# Substitutions at a nanobody–toxin interface

The target is a bacterial ParE-like toxin domain-containing protein.

Target sequence: MNSRTTIQFRKLFADLPEQVQEQTRSAYRQFTKDPTHPSLRFKKVHPDLPIYSARISKNYRAVGQLDGDTIIWFWVGSHAEYDKLLGQL

Starting nanobody, numbered sequentially: QLQLVESGGGLVQPGGSLRLSCEASGSFFGILFSAWYRQAPGKQRELVAWISDTGNTLYADSVKGRFTISRDNAKNTVYLQMNSLRPEDTAIYYCAALDLGDKPATLHWGKGTPVTVSS

The two are predicted to dock like this:
């Protein structure tokens, strides 16, 4: 499974606390090695749309769209903001 | 901000065809995907079809083989070709799209275009 980020993802990433940025880089490397690793909790999170999430840390999540064999990461943020995002999709 | 306007709905007999259009306009950064939803009276809104910015598609089981989603990037327009229409396809059809520039990310919706399939 290939992985890419959008410009919006990179802007959200830049606004994260430094520790969370490091955790995001670590999760991205783990995803590249093995997207099924349990720490990632990589799963489909929308009943119809091909929208997936991965765990960055206890309080942070990333969201992407599966497009063919590529995950397009378009969002990263706090778990509270993540719940709000999913409720809008 | 992104604005979506649907057109092409109407009254059609069972077995007939309609083509819906969804034109995107206004100020937006870039569309990650577009979709068609529908809502019949007294029912929940449901996904009909989805198209990514690279042209991959997904369809609800109830419309596979009858409906086709497509896109014309030059016109900023997404289409839904609906063939072999049935009375159960009667609904208000809504265009939706995700604009990458929103904070927080949010799905934009059109006003809807009604489709009635009846004798």
């Amino acid at each position: 499974m290939n992985s890419r980020t959008t410009i919006q993802f990179r802007k959200l990433f830049a606004d994260l606390p430094e520790q969370v940025q490091e955790q995001t880089r670590s999760a991205y490397r783990q995803f590249t090695k093995d997207p099924t690793h349990p720490s990632l909790r990589f799963k489909k999170v929308h009943p119809d749309l091909p929208i997936y999430s991965a765990r960055i840390s206890k309080n942070y999540r990333a969201v992407g769209q599966l497009d063919g064999d590529t995950i397009i990461w378009f969002w990263v943020g706090s778990h509270a903001e993540y719940d709000k995002l999913l409720g809008q999709l | 901000q992104l604005q979506l306007v649907e057109s092409g709905g109407g009254l059609v007999q069972p077995g007939g065809s309609l083509r819906l259009s969804c034109e995107a306009s206004g100020s937006f950064f870039g569309i990650l995907f577009s979709a068609w939803y529908r809502q019949a009276p007294g029912k929940q809104r449901e996904l009909v079809a989805w198209i990514s910015d690279t042209g991959n598609t997904l369809y609800a089981d109830s419309v596979k083989g009858r409906f086709t989603i497509s896109r014309d990037n030059a016109k900023n327009t997404v289409y839904l070709q609906m063939n072999s229409l049935r009375p159960e396809d009667t609904a208000i059809y809504y265009c939706a799209a995700l604009d990458l520039g929103d904070k927080p990310a949010t799905l934009h919706w059109g006003k809807g275009t009604p489709v009635t399939v009846s004798s």

Every structure and every effect on binding described here comes from computation, not measurement.

## CDR2 and the surface around target Gln65 and Asp67

What does p.Ser52Thr + p.Thr106Ser do, given that binder Ser52 hydrogen-bonds to target Asp67, and binder Thr106 to target Gln88?

Result: Predicted affinity falls, so the starting nanobody remains the parent. Thr52 touches Asp67 without the hydrogen bond, and Ser106 only grazes Gln88. Both keep a hydroxyl, which suggests that its placement matters.

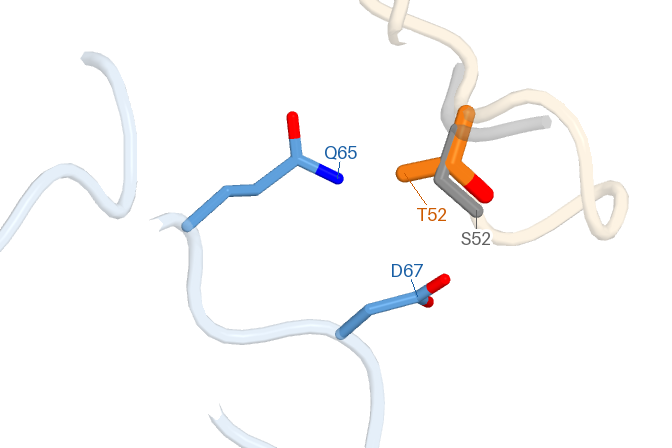
The p.Ser52Thr site, with the old side chain gray, the new one orange, and target Gln65 and Asp67 blue. The close-ups each come from a single predicted structure, whose polar contacts are dashed; the text goes by what most predictions agree on, which may be fewer bonds.

How does p.Phe33Ser + p.Ser52Tyr fare, replacing a ring against target Leu49 and Gln65 and the serine bonded to target Asp67?

Result: The pair is predicted to be strongly deleterious. Ser33 hydrogen-bonds to Gln65 but leaves Leu49, while Tyr52 spreads over target Pro50 and Gln65 through Asp67, bonding to the Leu66 backbone. These contacts may not repay the lost aromatic packing and Asp67 bond.

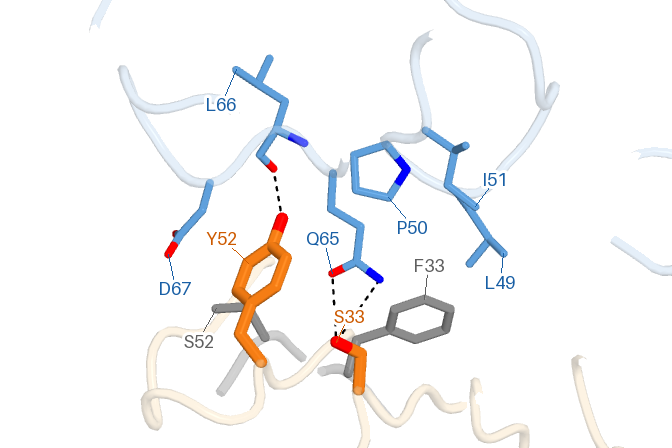
The p.Phe33Ser + p.Ser52Tyr sites, with target Leu49, Pro50, Gln65, Leu66 and Asp67.

Binder Asn56 hydrogen-bonds to target Asp67, and binder Leu98 rests on target Phe74. What follows from p.Asn56Lys + p.Leu98Met?

Result: Predicted affinity falls. Lys56 lies against Asp67 without a hydrogen bond, and Met98 trades Phe74 for target Leu89. An opposite charge may be a poor replacement for a short, well-placed amide.

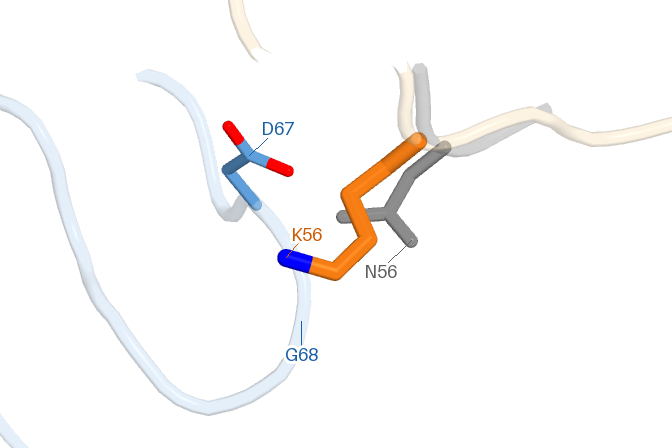
The p.Asn56Lys site beside target Asp67 and Gly68.

What about p.Gly30Ser + p.Phe33Tyr in CDR1, where the glycine has no stable partner and the ring meets target Leu49 and Gln65?

Result: Predicted affinity rises, and this design becomes the parent. Tyr33 keeps both partners, and Ser30 still has none. Elsewhere, binder Leu98 reaches target Leu89, and binder Leu107 forms a backbone-to-backbone hydrogen bond with target Gln88, so the benefit may be indirect.

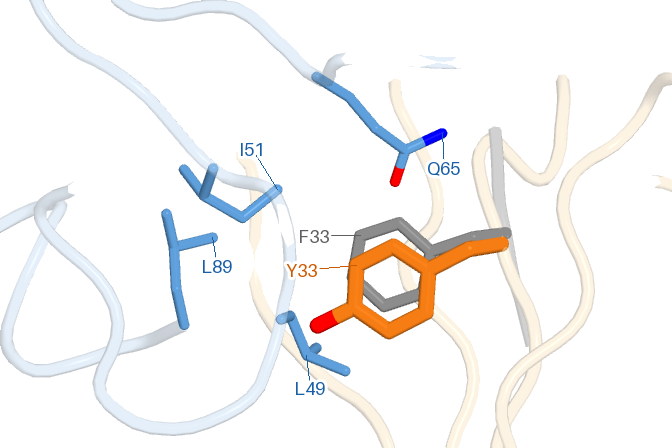
The p.Phe33Tyr site among target Leu49, Ile51, Gln65 and Leu89.

## Target Phe74 and the flanking contacts

Binder Leu32 and Leu100 share target Phe74 and also touch target Gln65 and Thr6, respectively. What happens with p.Leu32Tyr + p.Leu100His?

Result: Predicted affinity falls sharply. No reliable binding arrangement emerges, so new contacts cannot be read. Rigid, more polar rings plausibly fit this patch less well than leucines.

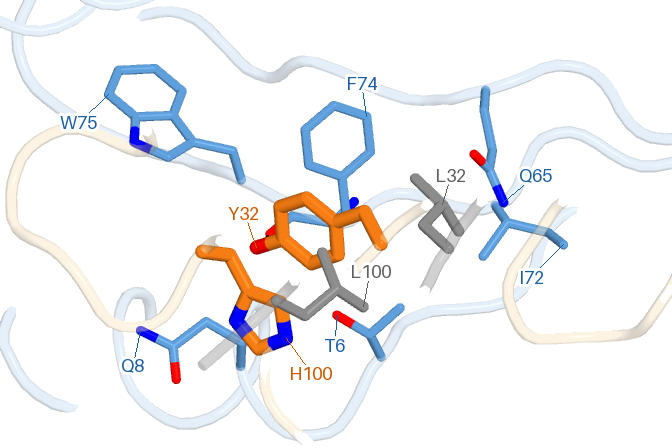
The p.Leu32Tyr + p.Leu100His sites, with target Thr6, Gln65 and Phe74.

How does p.Asn56Leu + p.Thr106Ser fare, when the asparagine bonds to target Asp67 and the threonine now only brushes target Gln88?

Result: It is predicted to be strongly deleterious. Ser106 remains marginal, and Leu56 touches Asp67 but cannot hydrogen-bond through its side chain. Binder Ser52 and Leu107 lose their bonds too, and Tyr33 leaves target Gln65. Placing hydrocarbon against a carboxylate probably unsettles the polar network.

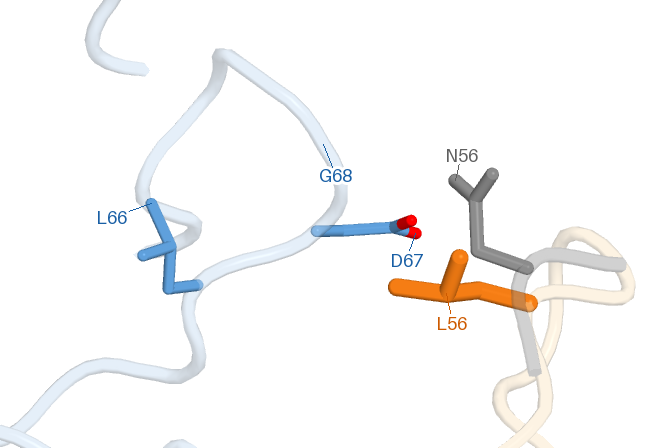
The p.Asn56Leu site beside target Leu66, Asp67 and Gly68.

In the binder's CDR3, Leu100 covers target Thr6 and Phe74, while Gly101 makes no lasting contact. What does p.Leu100Thr + p.Gly101Gln do?

Result: Predicted affinity falls. Thr100 keeps only Phe74, and Gln101 skims target Gln8. Binder Ala105 gains Phe74, but Leu107 loses its backbone bond. Threonine may be too short to span the patch.

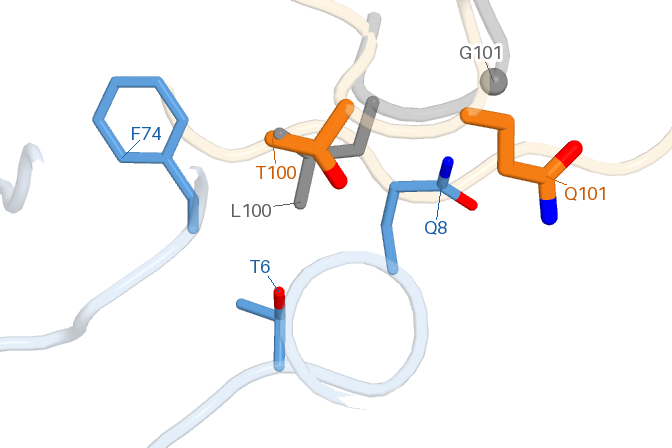
The p.Leu100Thr + p.Gly101Gln sites, with target Thr6, Gln8 and Phe74.

What comes of p.Leu58Phe + p.Leu100Phe, enlarging one leucine that grazes target Asp48 and Pro50 and another that spans target Thr6 and Phe74?

Result: Predicted affinity falls steeply. Phe58 finds no stable partner, and Phe100 retains only Phe74. Binder Leu47, Trp50 and Ser52 lose their interactions with target Leu49, Gln65 and Asp67, respectively, suggesting that the added bulk disturbs the wider fit.

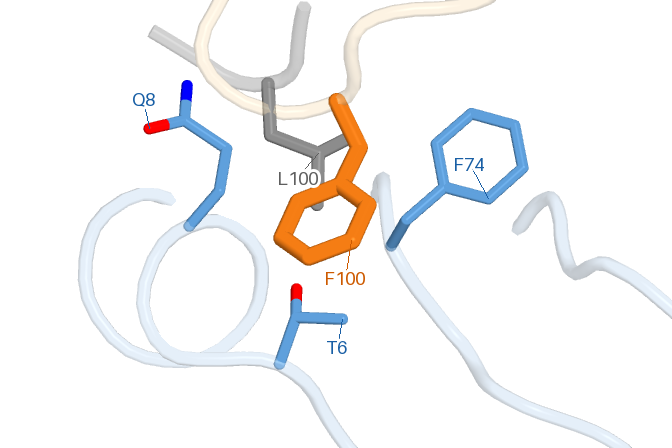
The p.Leu100Phe site near target Thr6, Gln8 and Phe74.

And p.Leu100Thr + p.Ala105Asn, changing the leucine on target Thr6 and Phe74 and an alanine lightly touching target Leu85, Gln88 and Leu89?

Result: This design is predicted to be deleterious. Thr100 again gives up Thr6, and Asn105 merely brushes target Gln8 and Gln88. Binder Leu32 gains target Ile72, but Leu107 loses its bond. The repeated losses suggest that the shared threonine is responsible.

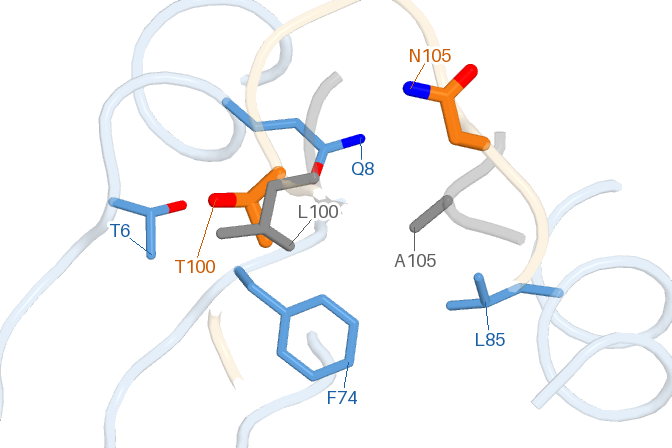
The p.Leu100Thr + p.Ala105Asn sites, with target Thr6, Gln8, Phe74 and Leu85.

What if p.Leu32Phe + p.Leu100Arg replaces two of the leucines resting on target Phe74?

Result: The change is predicted to be strongly deleterious, and the complex is too uncertain to assign contacts. A larger ring and a long, charged side chain may both be hard to accommodate here.

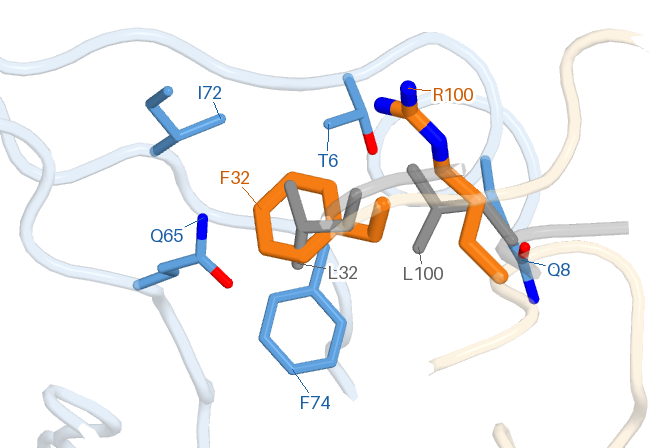
The p.Leu32Phe + p.Leu100Arg sites, with target Thr6, Gln65, Ile72 and Phe74.

How does p.Leu100Phe + p.Gly101Pro fare, altering the leucine against target Thr6 and Phe74 and its unengaged glycine neighbour?

Result: Predicted affinity falls far below the parent's. Both new residues make backbone hydrogen bonds to target Gln8, and Phe100 lies against Gln8 and Phe74. Those gains apparently cannot offset losing Thr6, the Leu107 bond and binder Tyr33's contact with target Gln65.

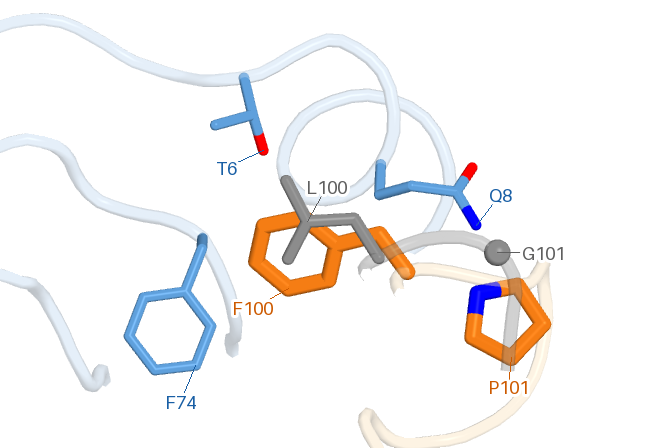
The p.Leu100Phe + p.Gly101Pro sites, with target Thr6, Gln8 and Phe74.

## Target Pro50 and the helices

Binder Leu58 only grazes target Asp48 and Pro50, as binder Pro104 does target Leu85 and Gln88. What does p.Leu58Ile + p.Pro104Arg bring?

Result: The pair is predicted to be beneficial and is carried forward. Ile58 settles against Pro50, perhaps because its branch lies nearer the backbone, while Arg104 scarcely reaches Gln88. The Leu107 bond goes, but binder Ser30, Leu100 and Gly101 now engage target Gln8. Either substitution could underlie the gain.

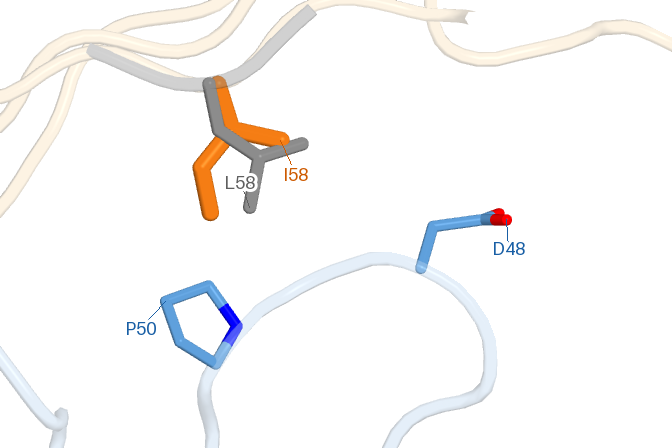
The p.Leu58Ile site beside target Asp48 and Pro50.

What follows from p.Ser52Thr + p.Leu100Arg, with the serine bonded to target Asp67 and the leucine now against target Thr6, Gln8 and Phe74?

Result: Predicted affinity falls sharply. The binder shifts, placing Thr52 on target Thr6 and Arg100 on target Leu12. Binder Leu32 leaves target Gln65, and Tyr33 leaves target Leu49. Disturbing two anchors together probably costs the parent's orientation.

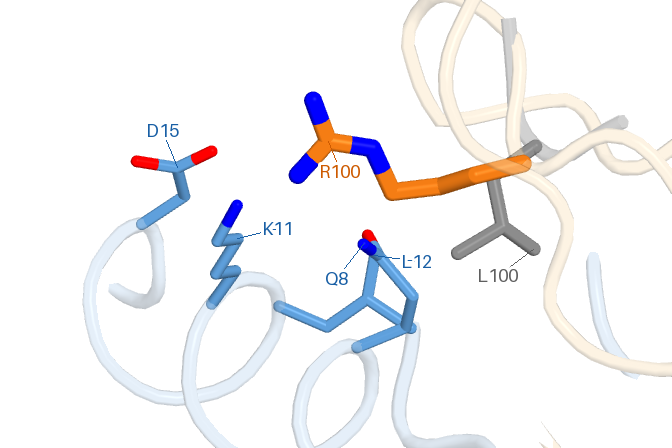
The p.Leu100Arg site, with the old binder overlaid on the new pose near target Gln8, Lys11, Leu12 and Asp15.

Binder Ser30 now hydrogen-bonds to target Gln8, while Arg104 hardly meets target Gln88. What does reverting both, p.Ser30Gly + p.Arg104Pro, do?

Result: The reversal is predicted to be deleterious. Gly30 has no stable contact, and Pro104 only skims Gln8. Binder Asp102 gains a backbone bond to Gln8 and Ala105 reaches target Phe74, but the lost serine bond may matter more.

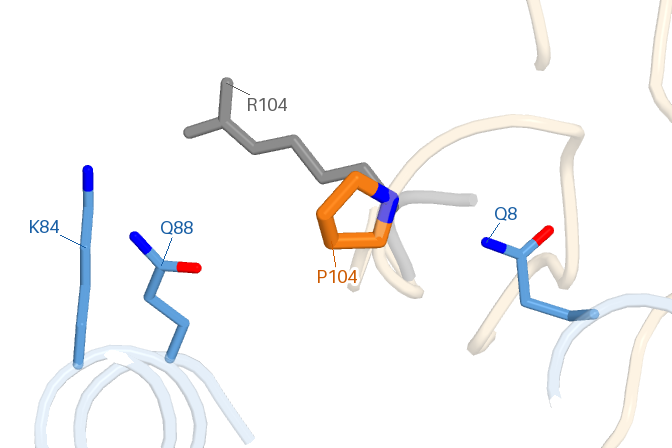
The p.Arg104Pro site, with target Gln8, Lys84 and Gln88.

## The target's strands and their surroundings

What about p.Thr54Gln + p.Leu100Val, where the threonine touches and hydrogen-bonds to target Asp67 and the leucine covers target Thr6, Gln8 and Phe74?

Result: Predicted affinity falls. Gln54 touches Asp67 without bonding, and Val100 reaches only Phe74. The Ser30 bond also disappears, as does a salt bridge from binder Asp102 to target Lys11. Glutamine may be too long for its site, and valine too short.

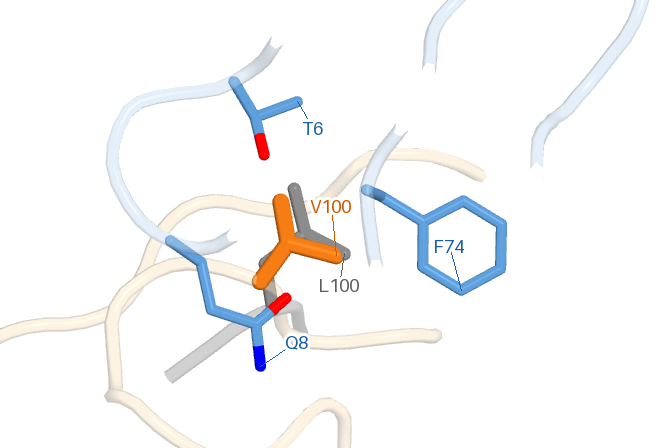
The p.Leu100Val site near target Thr6, Gln8 and Phe74.

Binder Phe29 brushes target Gln8, and Tyr33 lies against target Leu49 and Gln65. How does p.Phe29Ser + p.Tyr33Phe fare?

Result: Predicted affinity rises, and both substitutions are kept. Contacts at these positions are unchanged and do not explain the gain. It may come from CDR3, where binder Ala105 and Leu107 form backbone hydrogen bonds to target Gln88, although Leu98 leaves target Leu89.

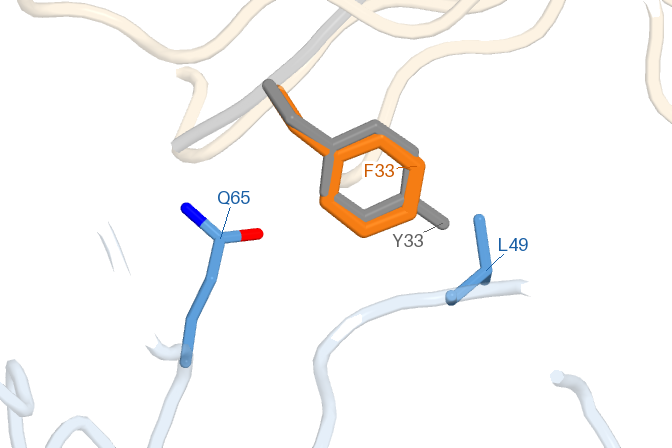
The p.Tyr33Phe site beside target Leu49 and Gln65.

## The whole interface

The best design carries p.Phe29Ser + p.Gly30Ser + p.Leu58Ile + p.Pro104Arg. Its interface is confidently modelled, and its predicted affinity is far above the starting nanobody's.

Final sequence: QLQLVESGGGLVQPGGSLRLSCEASGSFSSILFSAWYRQAPGKQRELVAWISDTGNTIYADSVKGRFTISRDNAKNTVYLQMNSLRPEDTAIYYCAALDLGDKRATLHWGKGTPVTVSS

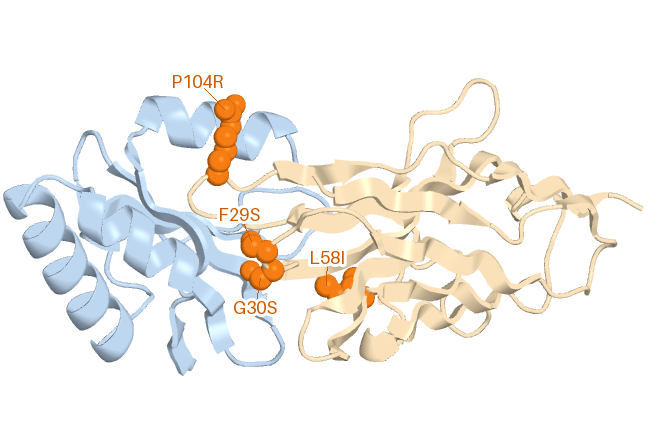
The final complex, with the target pale blue, the binder pale orange and side chains that differ from the start as orange spheres.

What does this target want from a binder? Because substitutions came in pairs, preferences at single positions are inferences. The predictions favor leucines at binder positions 32, 98 and 100 around target Phe74. Near target Leu49, Pro50 and Gln65, they favor phenylalanine or tyrosine at 33 and isoleucine at 58, beside the unvaried Leu47 and Trp50.

Target Asp67 appears best served by short hydrogen-bond donors: binder Ser52, Thr54 and Asn56. Along the helices, binder Ser30 and the Gly101 backbone bond to target Gln8, and the CDR3 backbone to target Gln88. Binder Asp102 and Lys103 form salt bridges with target Lys11 and Asp15, respectively.

The predictions argue against removing the ring at 33, enlarging the donors around target Asp67, or putting rings at 32. Above all, they favor keeping Leu100: every design that replaces it, whether with a smaller, aromatic or charged side chain, loses predicted affinity.